# Nanobody changes against an aspartyl/asparaginyl/proline hydroxylase domain

The nanobody (VHH) covers a surface made mostly of loops, with a small contribution from strands, where aromatic and aliphatic side chains lie among polar and charged ones. This surface belongs to an aspartyl/asparaginyl/proline hydroxylase domain-containing protein from unclassified Verrucomicrobiota, and the sequence shown may be one domain of it. All structures and binding effects here are computed, not measured.

Target sequence: MSFLNSNAFTFLYPLEDYWKEIRAEYDAMASSSVKWQEPIHNGKWDVIGFRFLDQDLPENKLRAPITSAICDSIPGIHTYGFSIMKPGCEIHPHVGYSNKVLRGHLGLYSNPHSALKVGEDIRGWKEGEVFVFDDTTLHSAWNRGETTRVILLFDFDKS

Starting nanobody: QVKLEESGGGLVQAGGSLRLSCAASGSTSSIAVSGWFRQAPGKEREFVADIWYSDGSTYYADSVKGRFTIYRDNYKNTVYLQMNSLKPEDTAVYYCNAAAKGTPGGYWGQGTQVTVSS

The two are predicted to dock like this:
Amino acid sequence: MSFLNSNAFTFLYPLEDYWKEIRAEYDAMASSSVKWQEPIHNGKWDVIGFRFLDQDLPENKLRAPITSAICDSIPGIHTYGFSIMKPGCEIHPHVGYSNKVLRGHLGLYSNPHSALKVGEDIRGWKEGEVFVFDDTTLHSAWNRGETTRVILLFDFDKS
Amino acid sequence: QVKLEESGGGLVQAGGSLRLSCAASGSTSSIAVSGWFRQAPGKEREFVADIWYSDGSTYYADSVKGRFTIYRDNYKNTVYLQMNSLKPEDTAVYYCNAAAKGTPGGYWGQGTQVTVSS
Repeated sequence: MSFLNSNAFTFLYPLEDYWKEIRAEYDAMASSSVKWQEPIHNGKWDVIGFRFLDQDLPENKLRAPITSAICDSIPGIHTYGFSIMKPGCEIHPHVGYSNKVLRGHLGLYSNPHSALKVGEDIRGWKEGEVFVFDDTTLHSAWNRGETTRVILLFDFDKS
Repeated sequence: QVKLEESGGGLVQAGGSLRLSCAASGSTSSIAVSGWFRQAPGKEREFVADIWYSDGSTYYADSVKGRFTIYRDNYKNTVYLQMNSLKPEDTAVYYCNAAAKGTPGGYWGQGTQVTVSS
């Protein structure tokens, strides 16, 4: 299974408990997004970063205290931020950087024409739902709908 | 800002050894993790090994455990992959990668071919 059962990761439950508060923090700072710097997309993929590979971005974290507090409590957390796919976004097939970590997504805004493919498995996002996958498996994503897709993206240790 | 250059690939008989090198230049002090992926013809790119700079911990794909060793030389900004007991199944283009602190995503080299003959 390319997607892991989130029930195995009970320390992620606060993300689902407080997803509306996390989304409200995104809403308040949505204009602060920047383009995702990797050239693996068609220019319609943005990010609001809070922590990348153990380096905090404190100005952003101060604007999202609930998101930051919950994510900082995740054991082995390395990276988290809002991942934003504008209408028409295509993220090309790629792999992540390390087998040490798993990647999780919390749905904040989605539509039925957006999806993530990991290996042979395809799924969309649901508001308030967390799922986890191994991003060293080849994966791609798209938003072929008319509304923006927003998730909280986070990387944490497998064990 | 980081450039990666692989070397050390080539043709080797089954059971032989090779050492791949990945030299990093540019903003190398920001690198947090480096590793190797490989891609055989007609297959997807797959993880081989990585090393985390903070504590030196290493992680390997099951298919290479016990045969491959990843290590780094801080003074030369170079990561190595020692490949022993090579099998024809190890034939692939090997890509070095690195990911930097504070920045989403990573950097990739151009790849180096490893061919293991029977």

Numbering runs sequentially along each chain, with no antibody scheme applied. Each round is compared with the baseline, meaning the best design so far.

## Round 1: p.Trp52Tyr

The CDR2 change p.Trp52Tyr is predicted to be strongly deleterious. The tryptophan lies against target Leu53, His78, Tyr97, Ser98, Lys100 and Val101 and hydrogen bonds to Ser98, whereas the variant cannot be placed reliably. Tyrosine's smaller ring probably cannot reproduce the indole's combination of bulk and bonding geometry.

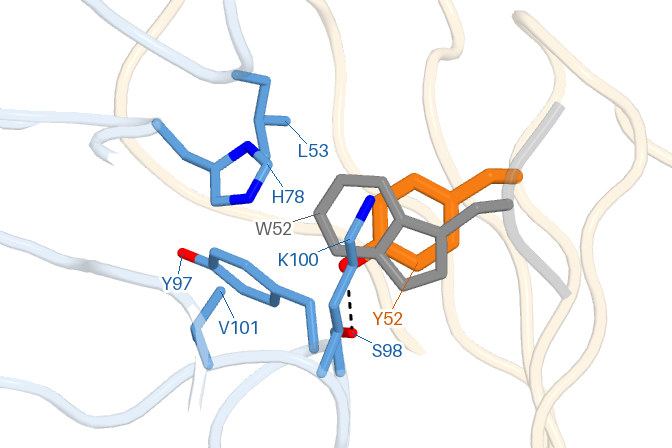
Binder p.Trp52Tyr, with the old side chain in gray, the new one in orange, and target Leu53, His78, Tyr97, Ser98, Lys100 and Val101 in blue. Each close-up shows one of several predicted models, with close polar atoms joined by dashes; a bond that most other predictions lack is treated as absent in the text.

## Round 2: p.Ala100Trp

In CDR3, p.Ala100Trp is predicted to be neutral and is not kept. Alanine and tryptophan both only graze target Leu53, so the added bulk appears to find nothing useful to cover.

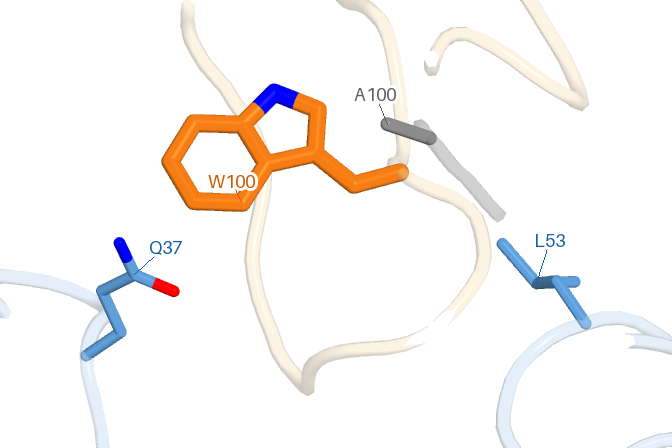
Binder p.Ala100Trp with target Gln37 and Leu53.

## Round 3: p.Gly106Glu

The CDR3 change p.Gly106Glu is predicted to impair binding severely. The glycine backbone hydrogen bonds to target Glu38, and with glutamate no dependable binding mode emerges. Repulsion between the two carboxylates is a plausible cause.

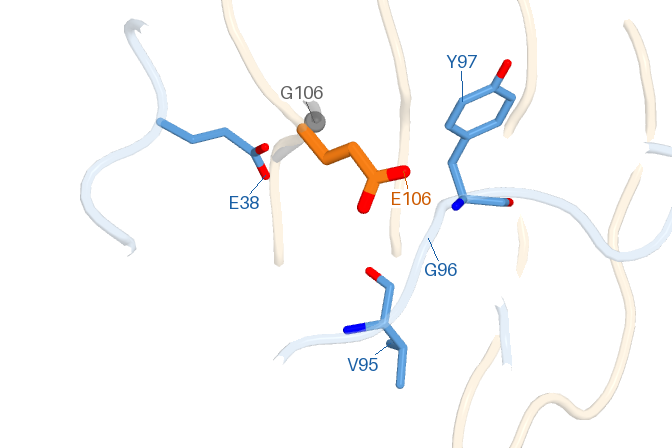
Binder p.Gly106Glu overlaid on the baseline pose, with target Glu38, Val95, Gly96 and Tyr97.

## Round 4: p.Lys101Phe

A strongly deleterious effect is predicted for p.Lys101Phe in CDR3. Lysine rests against target Gln55, while the variant's placement is uncertain. A rigid, nonpolar ring may suit this polar neighbor poorly, though that contact hardly explains so large an effect.

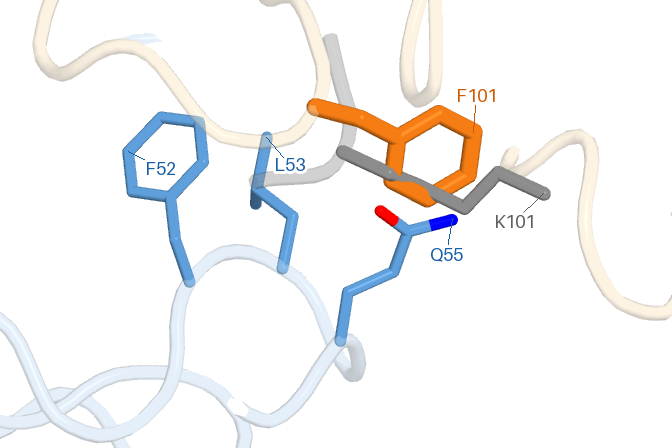
Binder p.Lys101Phe with target Phe52, Leu53 and Gln55.

## Round 5: p.Asp50Tyr

In CDR2, p.Asp50Tyr is predicted to impair binding greatly. Aspartate sits against target Ser98, hydrogen bonding to it and to the backbone of target Asn99. The variant has no reliable fit, probably because tyrosine is too large to serve as a compact acceptor here.

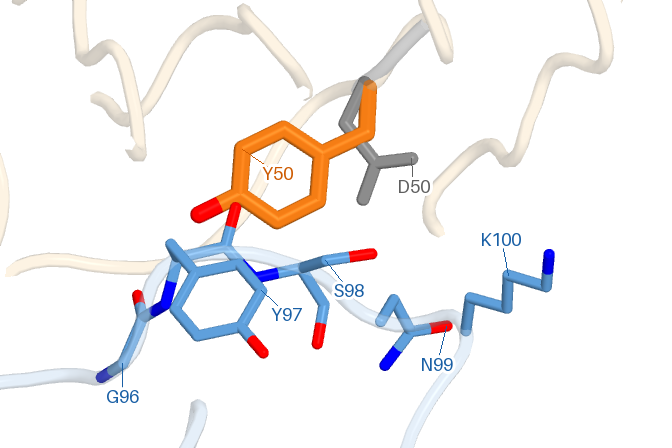
Binder p.Asp50Tyr overlaid on the baseline pose, with target Gly96 through Lys100.

## Round 6: p.Gly102Leu

The CDR3 change p.Gly102Leu is predicted to be deleterious. Glycine forms a main-chain hydrogen bond with the backbone of target Phe52, whereas the leucine variant cannot be positioned with confidence. A side chain may crowd this close approach or disfavor the loop shape it requires.

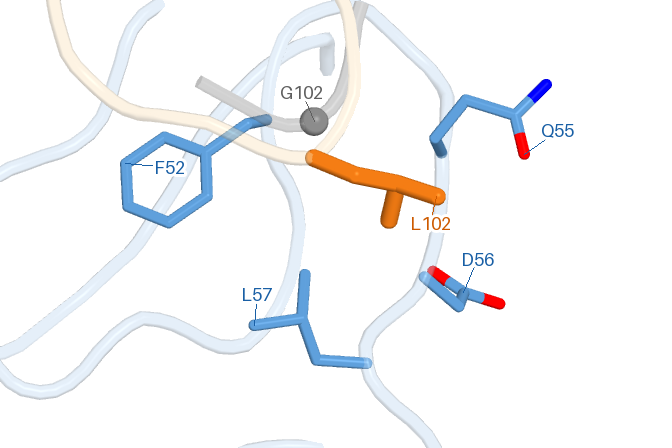
Binder p.Gly102Leu with target Phe52, Gln55, Asp56 and Leu57.

## Round 7: p.Ala32Trp

In CDR1, p.Ala32Trp is predicted to be highly deleterious. Alanine nestles against target Leu53, and tryptophan leaves the complex without a trustworthy arrangement. There is probably too little room for an indole.

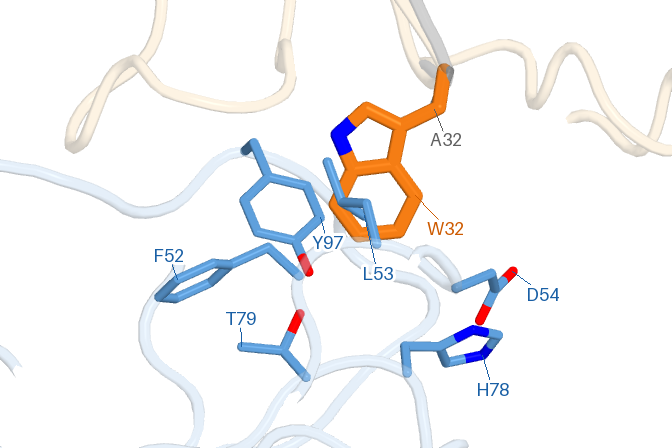
Binder p.Ala32Trp overlaid on the baseline pose, with target residues including Leu53, His78 and Tyr97.

## Round 8: p.Trp52Glu + p.Lys101Val

Together, p.Trp52Glu + p.Lys101Val are predicted to impair binding severely, so the starting design remains the baseline. There, binder Trp52 covers the patch around target Leu53 and Tyr97, and binder Lys101 meets target Gln55. The variant has no reliable placement. Putting a charge where the indole sat is likely costly, but the two effects cannot be separated.

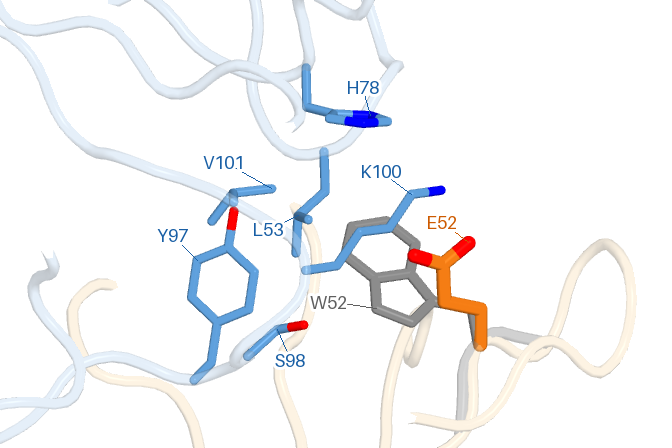
Binder p.Trp52Glu overlaid on the baseline pose, with target residues including Leu53, His78, Tyr97 and Ser98.

## Round 9: p.Gly106Asn

The CDR3 change p.Gly106Asn is predicted to be strongly beneficial and enters the baseline. Where glycine offers a backbone hydrogen bond to target Glu38, asparagine bonds to the backbone of target Gly96 and lies against target Tyr97. Binder Thr103 also gains a hydrogen bond to target Gln37. A neutral amide seems able to engage this loop without the charge that glutamate brings.

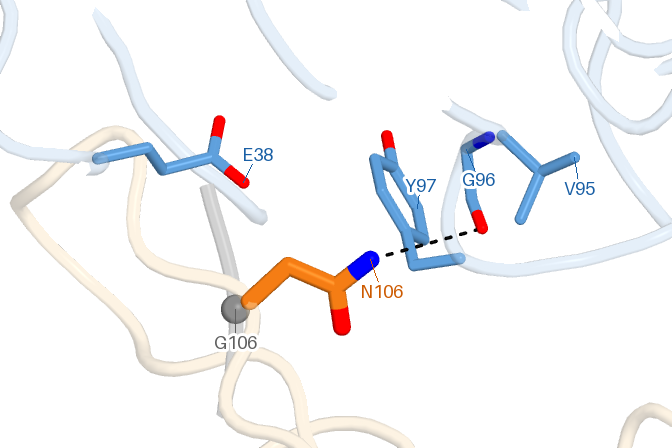
Binder p.Gly106Asn with target Glu38, Val95, Gly96 and Tyr97.

## Round 10: p.Thr103Ile

In CDR3, p.Thr103Ile is predicted to improve binding and is carried forward. Threonine's hydrogen bond to target Gln37 gives way to glancing contact with target Gln37 and Phe52, which does not itself explain the gain. Elsewhere, binder Asn97 acquires a hydrogen bond to the backbone of target Tyr97, so the loop may settle better as a whole.

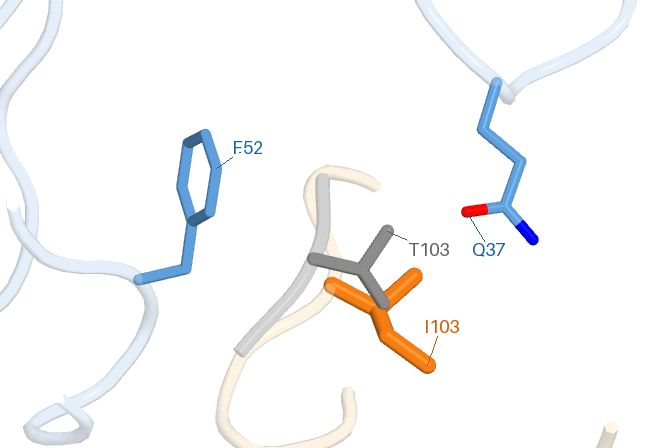
Binder p.Thr103Ile with target Gln37 and Phe52.

## Round 11: p.Gly105Thr

The CDR3 change p.Gly105Thr is predicted to be strongly deleterious and is dropped. Glycine only skims target Glu38, and threonine makes similarly faint contact with target Gln37 and Glu38. However, neighboring binder Asn106 loses a hydrogen bond that it makes in the baseline to the backbone of target Val95. Glycine may permit the loop shape that positions the asparagine.

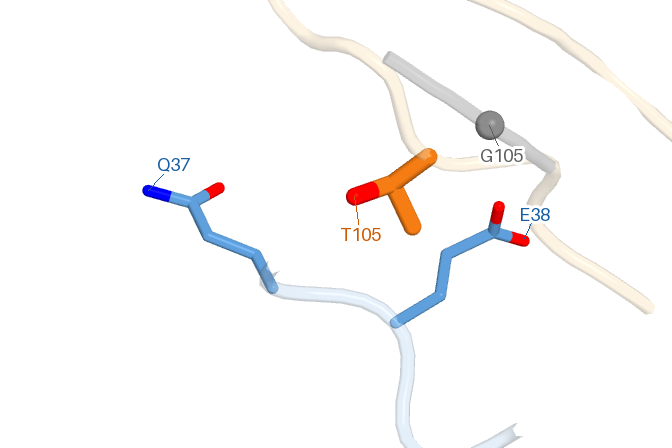
Binder p.Gly105Thr with target Gln37 and Glu38.

## Round 12: p.Tyr59Leu

The prediction for p.Tyr59Leu in CDR2 is neutral, and the baseline keeps tyrosine. The ring leans on target Lys100, while leucine contacts both target Asn99 and Lys100. Either side chain apparently supplies adequate nonpolar surface.

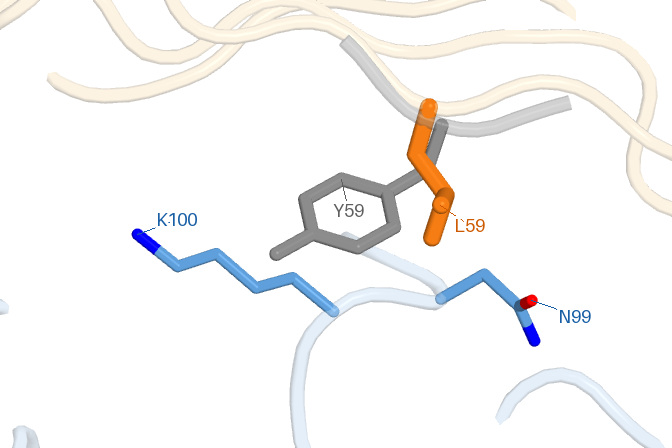
Binder p.Tyr59Leu with target Asn99 and Lys100.

## Round 13: p.Asn106Asp

In CDR3, p.Asn106Asp is predicted to impair binding greatly and is not kept. Asparagine hydrogen bonds to the backbones of target Val95 and Gly96, touches target Tyr97, and bonds through its own backbone to target Glu38. Aspartate loses these contacts and puts a negative charge near that glutamate.

The binder also shifts: its Phe37 leaves target Thr136, its Asn97 loses the bond to target Tyr97, and its Glu44 moves away from the like charge of target Glu120. Since aspartate and asparagine are nearly the same size, charge and the missing amide donor are the likely causes.

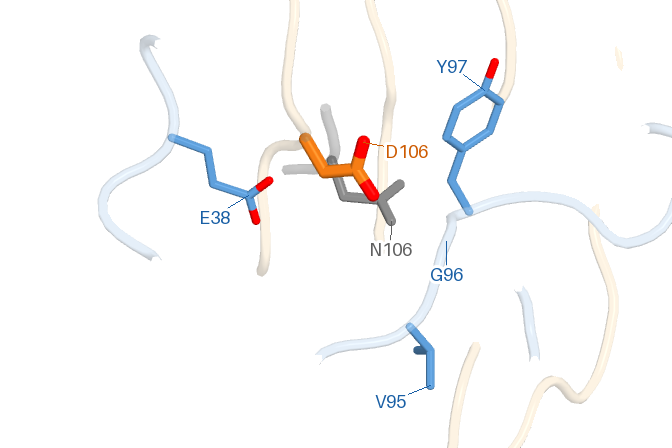
Binder p.Asn106Asp with target Glu38, Val95, Gly96 and Tyr97.

## Round 14: p.Asn97Gln + p.Ala100Val

The CDR3 pair p.Asn97Gln + p.Ala100Val is predicted to be beneficial, and both changes join the baseline. Glutamine preserves asparagine's hydrogen bond to the backbone of target Tyr97, and valine, like alanine, only brushes target Leu53. Binder Phe47 gains contact with target Thr136, while binder Val33 parts from target Tyr97 and binder Trp52 from target Val101. These exchanges do not clearly explain the gain, and neither change can be credited alone.

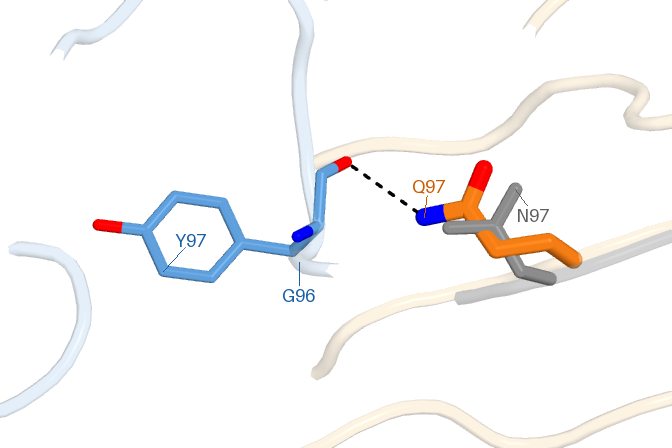
Binder p.Asn97Gln with target Gly96 and Tyr97.

## Round 15: p.Gln97Glu

A strongly deleterious effect is predicted for p.Gln97Glu in CDR3, so glutamine stays. Glutamine hydrogen bonds to the backbone of target Tyr97, whereas the variant yields no dependable complex. Glutamate has a similar shape, but probably suffers from lacking a side-chain donor and from burying a charge.

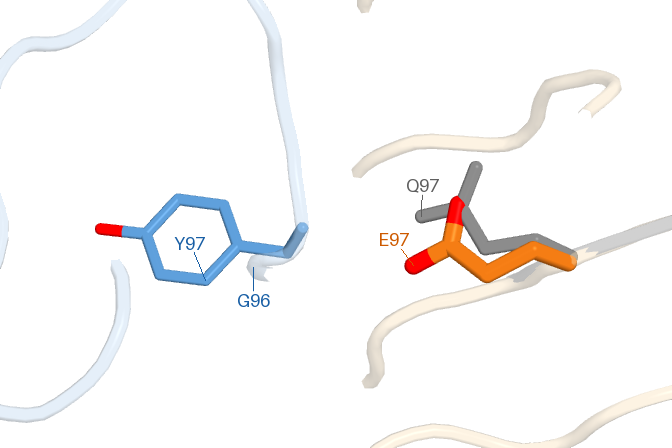
Binder p.Gln97Glu overlaid on the baseline pose, with target Gly96 and Tyr97.

## The resulting design: p.Asn97Gln + p.Ala100Val + p.Thr103Ile + p.Gly106Asn

The best design overall carries these four CDR3 changes. It is predicted to bind far better than the starting nanobody, and its interface is modelled with confidence.

Final sequence: QVKLEESGGGLVQAGGSLRLSCAASGSTSSIAVSGWFRQAPGKEREFVADIWYSDGSTYYADSVKGRFTIYRDNYKNTVYLQMNSLKPEDTAVYYCQAAVKGIPGNYWGQGTQVTVSS

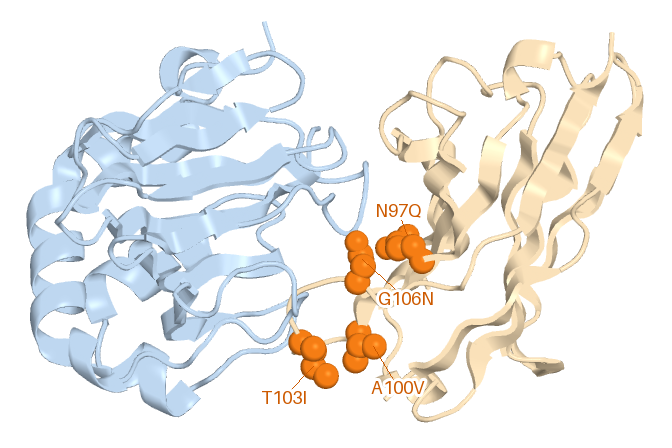
The whole final complex, with the target in pale blue, the binder in pale orange, and side chains that differ from the start as orange spheres.

## What this target wants from a binder

The predictions favor a binder that closely engages the target stretch from Val95 to Lys100. In CDR2, this means the broad indole of Trp52 and the compact acceptor Asp50, both bonded to target Ser98. In CDR3, it means neutral amides, Gln97 and Asn106, bonded to the target backbone. Binder Gly102 and Pro104 meet target Phe52, and the framework aromatics Phe37, Phe47 and Trp108 cover target Val95, Asn99 and Thr136, although the proline and these aromatics are untested.

The predictions also favor keeping binder Ala32 small, retaining Lys101 and the glycines at 102 and 105, and using isoleucine over threonine at 103. Binder positions 59 and 100 appear more tolerant. The changes to avoid, by the same predictions, are acidic side chains at binder positions 97 and 106, large rings at 32, 50 and 101, and even a conservative swap of Trp52 for tyrosine.